The target is a GntR-family transcriptional regulator-like protein from Bacillales: MTMDFSRDKPIYSQLVDRICGDILKGQILLGDRLPSVREYAVETGVNVNTVQRVYKELEAMNITETKRGQGTFITTNEERIEGLRDDMKNKLAESFLTSIEALGFSKEEMLVVLKNKA

The starting binder is a 119-residue nanobody: EVQLVESGGGLVQAGGSLRLFCAASGFTVSDYIVAWLRQAPGKRREWVALILSDGSTKYAKSVKDRFTISRDNAKNTVSLQMNSLKPEDTAIYFCAKPGSRRQLGKVSWGQGTQVTVSS

Predicted starting complex, target first:
């Protein structure tokens, strides 16, 4: 798997967002087993330390669960996944509002722009 | 080669029942999670039910107590019994399995089977 990352944000946060997005889109199934850190690093071409950080972040977010002697798995907690959907929408909205404020754009004018995009 | 083939869809009156089947080849259904997901027109694909390799099951709140996922290891199939069907259950239903151990996000999908529930 070849990953293409933006230079504007840390790779670990882009990977976290991508994994979470894939879960919400059904492209990563609930209950699926994570590959080992080394396996995932090889698959993605991403540094082992970065993958370690990605896995720690996912567990801290309660998106993954470690089962002793069996590995780490995507949660099957439905309520957490619905919460994740809301969390990601809110995070994007906050980032968007911060960015437009820094450029001097109002929320109202940007809502018109968004409405006109196809 | 891994293949999943859904069947059993159709048109049914509200309150009725259908049983969907997922015939698997290229893997053993008891070795993996197998999930049912659905996608209604204009909506995102959402999970419905899953059966874990140890046989335990989980259900979306919208279908809990109405749908039952089960596995037939001898036939290498997974099925979804759908009772008390509602018009909002209308969707294309897909079965899915995760990719190999090293390939997070390489889900194998079936082509889907249409379920239409008339009011």
């Amino acid at each position: 798997m070849t990953m293409d990352f933006s230079r504007d944000k840390p790779i670990y946060s882009q990977l976290v967002d991508r994994i979470c997005g894939d879960i919400l889109k059904g492209q990563i199934l609930l209950g699926d087993r994570l590959p080992s850190v080394r396996e995932y690093a090889v698959e993605t071409g991403v540094n082992v330390n970065t993958v370690q950080r990605v896995y720690k972040e996912l567990e801290a977010m309660n998106i993954t669960e470690t089962k002793r002697g069996q590995g780490t798995f995507i949660t099957t907690n439905e309520e957490r996944i619905e919460g994740l959907r809301d969390d990601m929408k809110n995070k994007l909205a906050e980032s968007f509002l911060t960015s437009i404020e820094a450029l001097g754009f109002s929320k109202e004018e940007m809502l018109v722009v968004l409405k006109n995009k196809a | 080669e891994v293949q999943l083939v859904e069947s059993g869809g159709g048109l049914v009156q509200a309150g009725g029942s259908l049983r969907l089947f997922c015939a698997a080849s290229g893997f053993t259904v008891s070795d993996y999670i197998v999930a049912w997901l659905r996608q209604a027109p204009g909506k995102r694909r959402e999970w419905v039910a899953l059966i874990l390799s140890d046989g335990s099951t989980k259900y979306a709140k919208s279908v809990k107590d109405r749908f039952t996922i089960s596995r037939d290891n001898a036939k290498n199939t997974v099925s979804l019994q759908m009772n008390s069907l509602k018009p909002e259950d209308t969707a294309i239903y897909f079965c899915a399995k995760p990719g190999s151990r090293r390939q997070l996000g390489k889900v194998s999908w079936g082509q889907g089977t249409q379920v239409t529930v008339s009011s």

The site centers on a target loop running from Gly26 to Pro35, rich in hydrophobic residues such as Ile28, Leu29 and Leu30. Nearby helices supply acidic patches, one at Glu39 and Glu43 and another at Glu78, Glu79 and Glu82. The nanobody meets this surface with its framework and its three binding loops, CDR1 to CDR3. Numbering is sequential along each chain and follows no antibody scheme.

Each step mutates the baseline, the best design so far. All structures and changes in binding are computed, not measured.

## Step 1: R102E

Arg102 in CDR3 forms a salt bridge with the target's Glu39. Is binding better after R102E, or not?

Result: Not; it is predicted to be worse. The variant has no reliable pose, but placing a negative charge beside Glu39 probably causes repulsion.

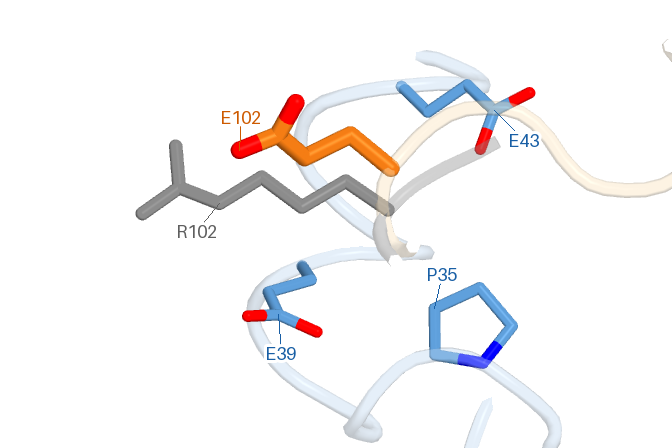
R102E near target Pro35, Glu39 and Glu43, with the old side chain gray, the new one orange and target residues blue. Here and below, any dashes link polar atoms that lie close in one sampled model; only those that persist from model to model count as bonds in the text.

## Step 2: R102Y/Q103N

Beside Arg102 and its salt bridge, the binder's Gln103 grazes target Glu43. How would a binder carrying R102Y/Q103N fare?

Result: Likely worse than the baseline. The modelled placement is too uncertain to show contacts, and neither mutation can be blamed alone.

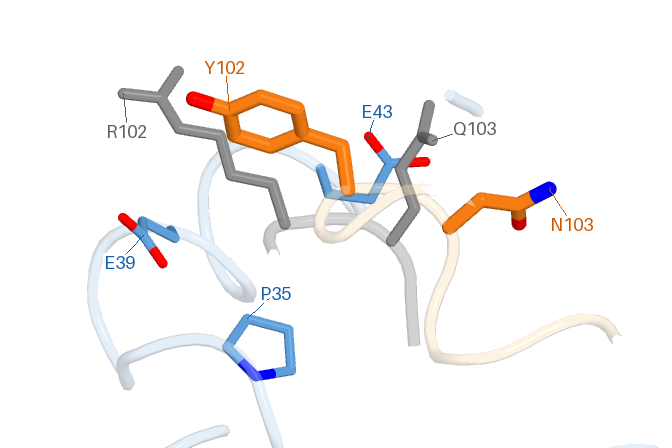
R102Y/Q103N with target Pro35, Glu39 and Glu43.

## Step 3: K58T/P98R/G105F

Lys58 in CDR2 rests on target Thr76. In CDR3, Pro98 lies against target Leu29 and Asp32, while Gly105 skims the same loop. What does K58T/P98R/G105F do to binding?

Result: It weakens predicted binding, and no dependable pose emerges. Two bulky additions to CDR3 may crowd the target loop.

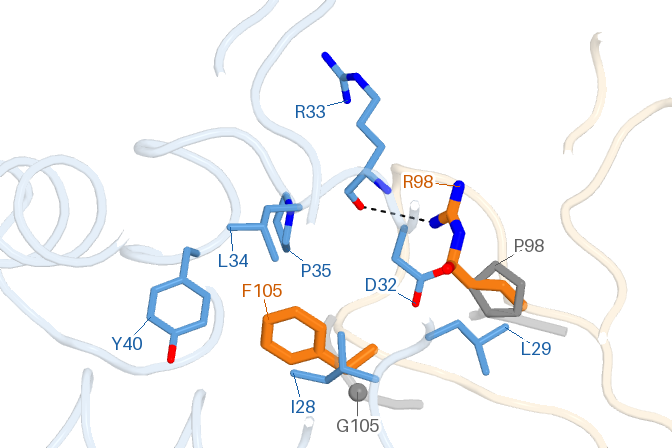
G105F and P98R with target residues including Ile28, Leu29, Asp32 and Tyr40.

## Step 4: P98S/K106R/V107I

The binder's Pro98 and Val107 both contact target Leu29, and its Lys106 brushes target Met1 and Glu43. Does P98S/K106R/V107I improve binding?

Result: No, the prediction is about unchanged, so the baseline stays. Ile107 keeps valine's contacts, Ser98 touches only lightly, and Arg106 has no stable partner. Elsewhere, binder Leu104 trades target Tyr40 for Leu34.

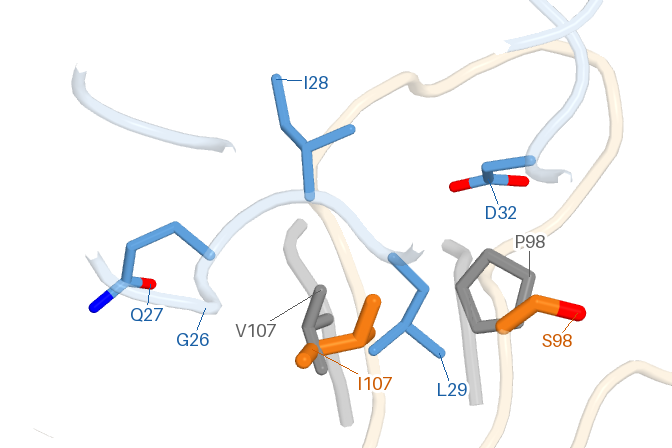
V107I and P98S with target Gly26 to Leu29 and Asp32.

## Step 5: Y59K/A96Y/R102K

The binder's Tyr59 just reaches target Glu78, its Ala96 sits on target Leu29, and its Arg102 pairs with target Glu39. How would Y59K/A96Y/R102K compare with the baseline?

Result: It is expected to bind worse. With no trustworthy pose, one guess is that tyrosine is too large for alanine's place.

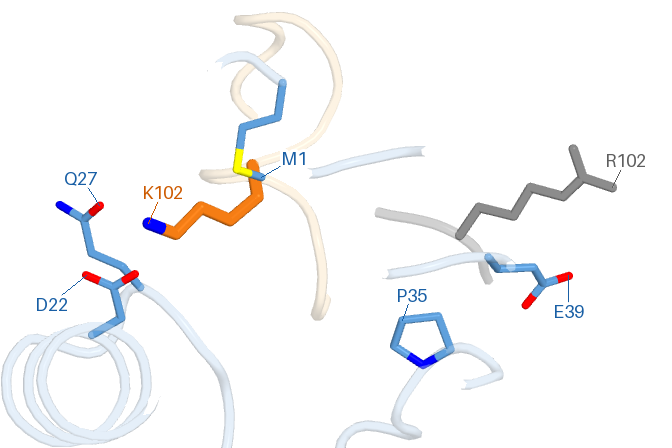
R102K laid onto the earlier design's pose, with target residues including Pro35 and Glu39.

## Step 6: A96V/R102Y/K106W

In CDR3, Ala96 and Arg102 meet target Leu29 and Glu39 respectively, while Lys106 makes only glancing contact. What is the effect of A96V/R102Y/K106W?

Result: Computed binding weakens. The complex cannot be modelled confidently, so contacts offer no explanation.

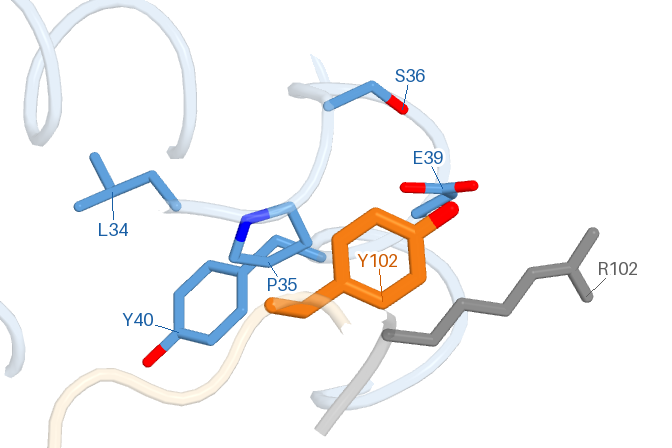
R102Y laid onto the earlier design's pose, near target Pro35, Glu39 and Tyr40.

## Step 7: I33V/P98S/Q103K

Ile33 in CDR1 touches target Gly31. The binder's Pro98 covers target Leu29 and Asp32, and its Gln103 hardly reaches target Glu43. Is binding better after I33V/P98S/Q103K?

Result: Better, yes, in the prediction, and this becomes the baseline. Val33 contacts both Leu29 and Gly31 on the target, Ser98 keeps Asp32, and Lys103 settles against Glu43. Binder Leu104 also picks up target Leu34. A positive charge near the acidic helix plausibly helps, though this step cannot separate the mutations.

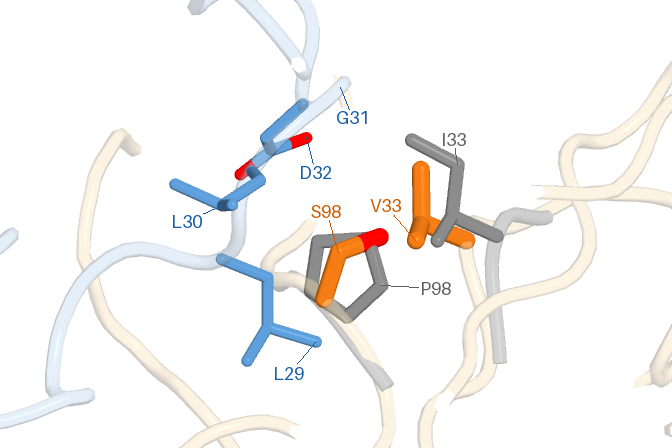
I33V and P98S with target Leu29 to Asp32.

## Step 8: R102G/V107A

Binder Arg102 still bridges to target Glu39, and binder Val107 lies against target Gln27 and Leu29. How would the binder fare with R102G/V107A?

Result: Likely better than the baseline, and both mutations carry forward. Gly102 gives up the salt bridge, while Ala107 keeps valine's contacts and adds a backbone-to-backbone hydrogen bond with Gln27. The smaller side chain may let the two backbones approach, although neither mutation is tested alone.

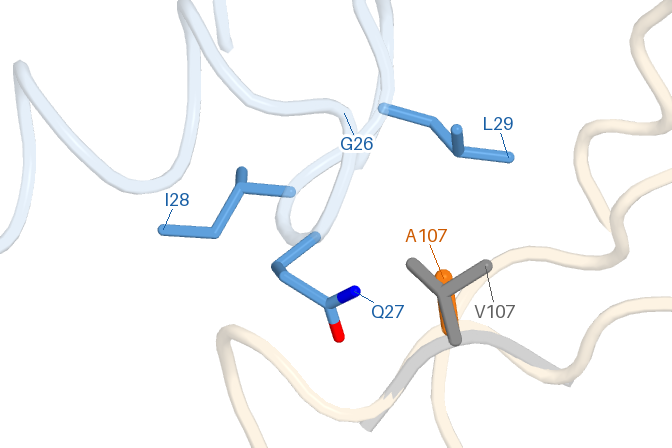
V107A with target Gly26 to Leu29.

## Step 9: L104I

Leu104 in CDR3 nestles among the target's Ile28, Leu34, Pro35 and Tyr40. What does L104I do to binding?

Result: Nothing notable; predicted binding holds steady and leucine stays. Isoleucine reaches the same residues, though binder Lys103 slips off target Glu43. This hydrophobic patch seems to accept either shape.

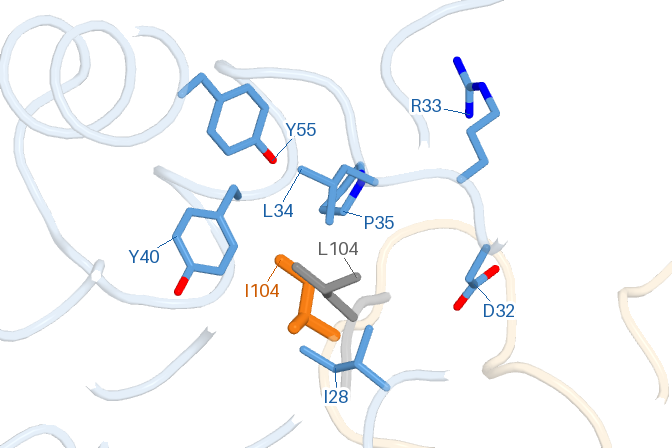
L104I with target residues including Ile28, Leu34, Pro35 and Tyr40.

## Step 10: S56E/G99A/K103E

The binder's Ser56 has no lasting contact, its Gly99 grazes target Asp32, and its Lys103 leans on target Glu43. Does S56E/G99A/K103E improve binding, or not?

Result: No, it is predicted to be worse. Neither new glutamate engages the target, and packing on target Gln27, Ile28 and Gly31 is lost despite new polar contacts, including a backbone hydrogen bond from Ala99 to Asp32. Repulsion between binder Glu103 and target Glu43 is a plausible cause.

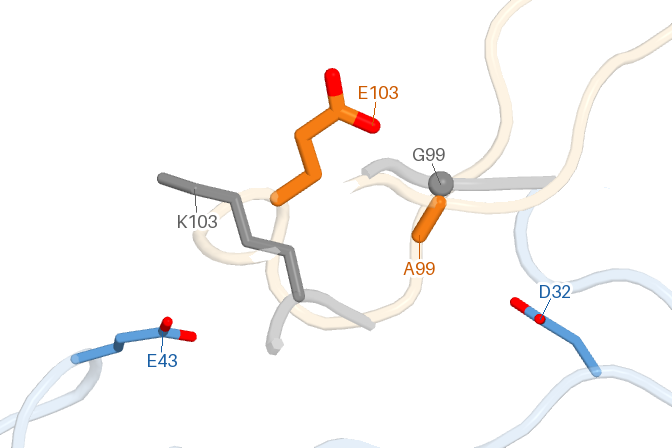
K103E and G99A with target Asp32 and Glu43.

## Step 11: K103H

Here binder Lys103, which contacts target Glu43, changes alone. How would K103H fare against the baseline?

Result: Likely worse. His103 finds no steady partner, and binder Leu104 loses target Ile28 and Pro35, though some contacts form elsewhere. Histidine is shorter and mostly neutral, which suggests that lysine's reach or charge matters.

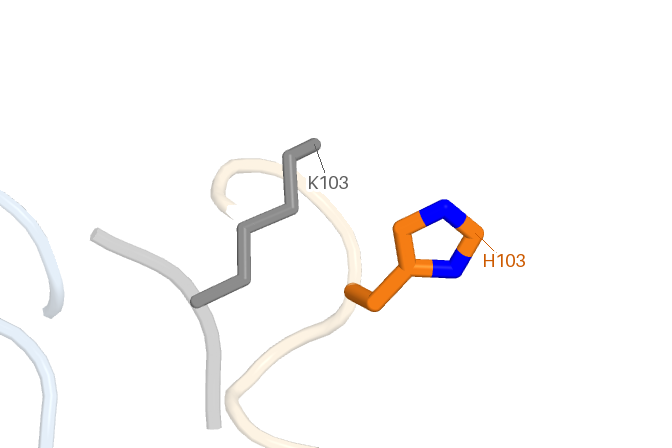
K103H with the old binder laid onto the new pose and no target residue close enough to draw.

## Step 12: G102Y

Binder Gly102 lightly touches target Pro35, Glu39 and Glu43. What happens to binding with G102Y?

Result: It weakens in the model. The ring only skims Pro35 and Glu39, and binder Ala107 loses its packing on target Gln27. Tyrosine may restrict CDR3's shape while offering little in return.

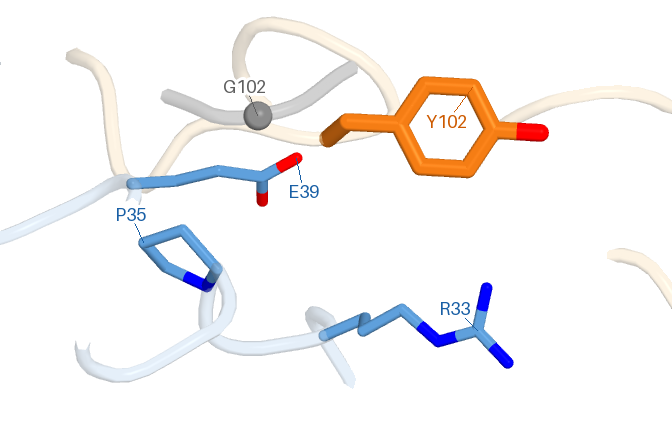
G102Y with target Arg33, Pro35 and Glu39.

## Step 13: V33I/K103E/A107V

The binder's Val33 touches target Leu29 and Gly31, its Lys103 meets target Glu43, and its Ala107 bonds to the backbone of target Gln27. Is binding better with V33I/K103E/A107V?

Result: No, it is computed to be worse. Ile33 adds target Asp32, but Glu103 disengages and Val107 lacks the backbone bond. Binder Arg44 also loses its salt bridge to target Glu82. This fits a preference for lysine at 103 and alanine at 107 without isolating either.

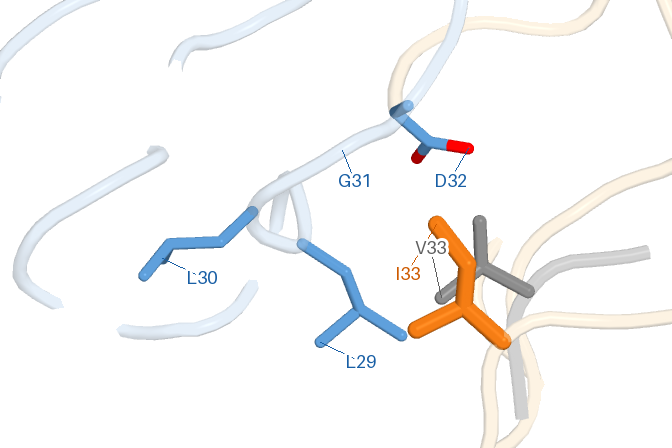
V33I with target Leu29 to Asp32.

## Step 14: D31S/L104A/K106R

The binder's Asp31 has no regular partner, its Leu104 fills the hydrophobic patch, and its Lys106 brushes target Gln27 and Glu43. How would D31S/L104A/K106R fare?

Result: Likely on par with the baseline, which is kept. Ala104 loses much of the patch but touches target Met1 and Tyr40 and makes a backbone hydrogen bond to Glu43. Arg106 gains a salt bridge with target Asp22. These additions may offset the lost packing.

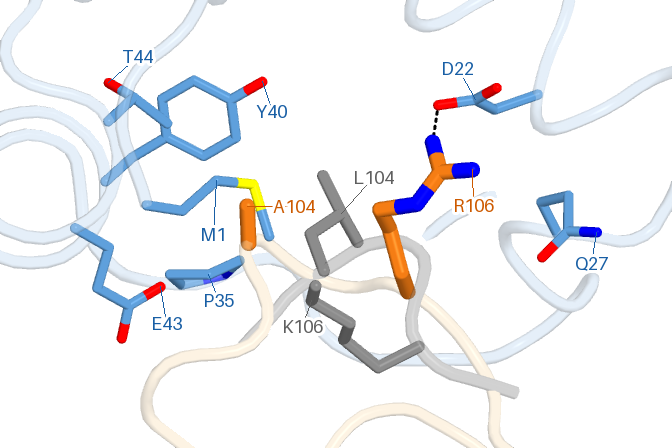
L104A and K106R with target residues including Met1, Asp22, Tyr40 and Glu43.

## Step 15: L52H/A107N

Leu52 in CDR2 rests on target Gly31, while binder Ala107 sits against target Gln27 and Leu29. What does L52H/A107N do to binding?

Result: It weakens predicted binding sharply. His52 makes only faint contacts. Asn107 still hydrogen-bonds to Gln27, but the backbone-to-backbone pairing is gone. Polar side chains may suit these close-packed spots poorly, and either could be responsible.

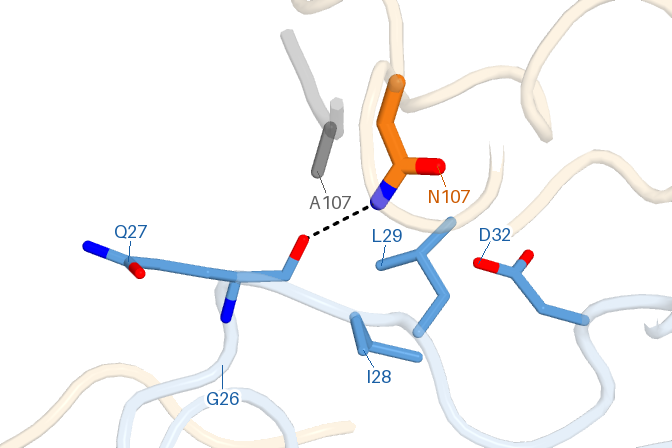
A107N with target Gly26 to Leu29 and Asp32.

## Step 16: K58A

Binder Lys58 lies against target Thr76. Is binding better after K58A?

Result: Not better; it is predicted to be about the same, and lysine stays. Alanine scarcely reaches Thr76, so that contact probably contributes little.

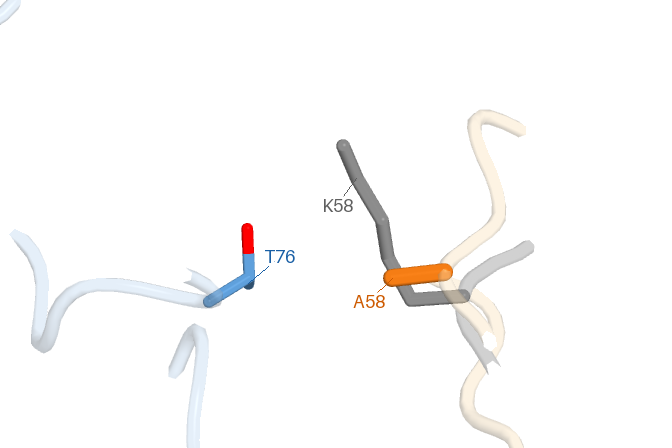
K58A with target Thr76.

## Step 17: K58L

Binder Lys58 still contacts target Thr76. Were the binder to carry K58L, how would it fare?

Result: Likely worse than the baseline. Leucine keeps Thr76, but distant contacts shift: hydrogen bonds form to target Asp32, while packing on target Ile28, Gly31 and Glu43 is lost. The local contact does not explain the result, though a branched side chain might nudge the whole pose.

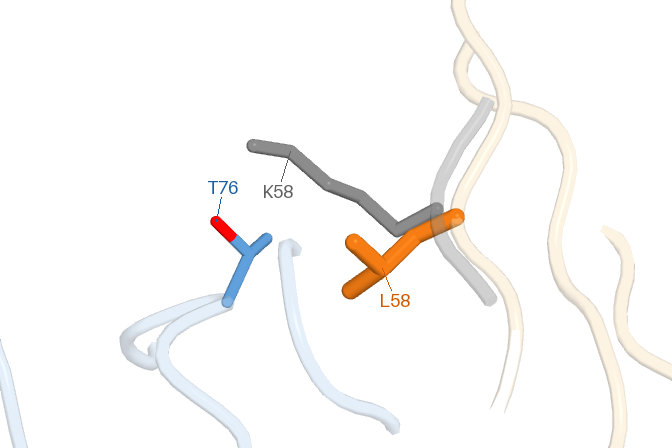
K58L with target Thr76.

## Step 18: S100P

Ser100 in CDR3 makes no consistent contact with the target. What does S100P do to binding?

Result: It strengthens predicted binding and is kept. Pro100 also stays off the target, but framework Trp109 gains a hydrogen bond to the backbone of target Gly26. Proline restricts backbone motion and may hold CDR3 in a useful shape.

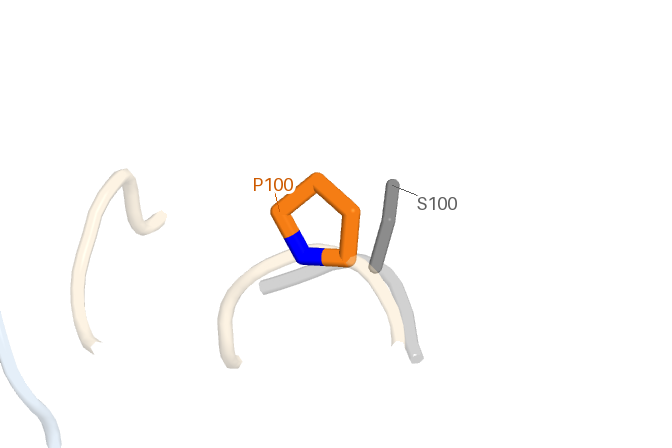
S100P, with no target residue close enough to draw.

## What the predictions favor

The best design carries I33V/P98S/S100P/R102G/Q103K/V107A: EVQLVESGGGLVQAGGSLRLFCAASGFTVSDYVVAWLRQAPGKRREWVALILSDGSTKYAKSVKDRFTISRDNAKNTVSLQMNSLKPEDTAIYFCAKSGPRGKLGKASWGQGTQVTVSS

It is predicted to bind far better than the starting nanobody, with moderate confidence in the modelled interface.

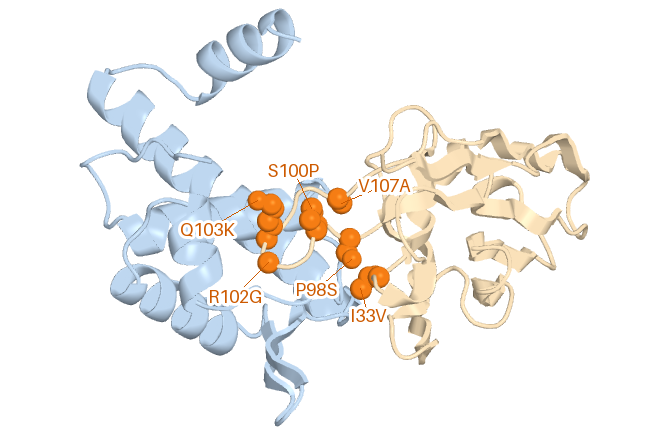
The whole final complex, with the target pale blue, the binder pale orange and side chains that differ from the start as orange spheres.

The predictions favor a close fit to the target's central loop. Compact binder residues (Val33, Ala96, Ser98 and Ala107) lie along it, while the backbones of binder Lys106 and Ala107 pair with target Gln27. Binder position 104 covers the hydrophobic patch with leucine or isoleucine; alanine there holds level in a variant that also gains other contacts.

Around this core, the binder's Trp47, Leu50, Leu52 and Trp109 supply packing. Its Arg44, Lys61 and Lys103 present positive charges to target Glu82, Glu79 and Glu43, respectively. Loop shape appears to count too, since the favored design has proline at 100 and glycine at 102 with little direct contact from either.

On the binder, the predictions argue against glutamate or tyrosine at 102, histidine at 103 and leucine at 58. Less directly, the combined mutations caution against glutamate at 103, larger side chains at 96 or 107, and a polar replacement for Leu52.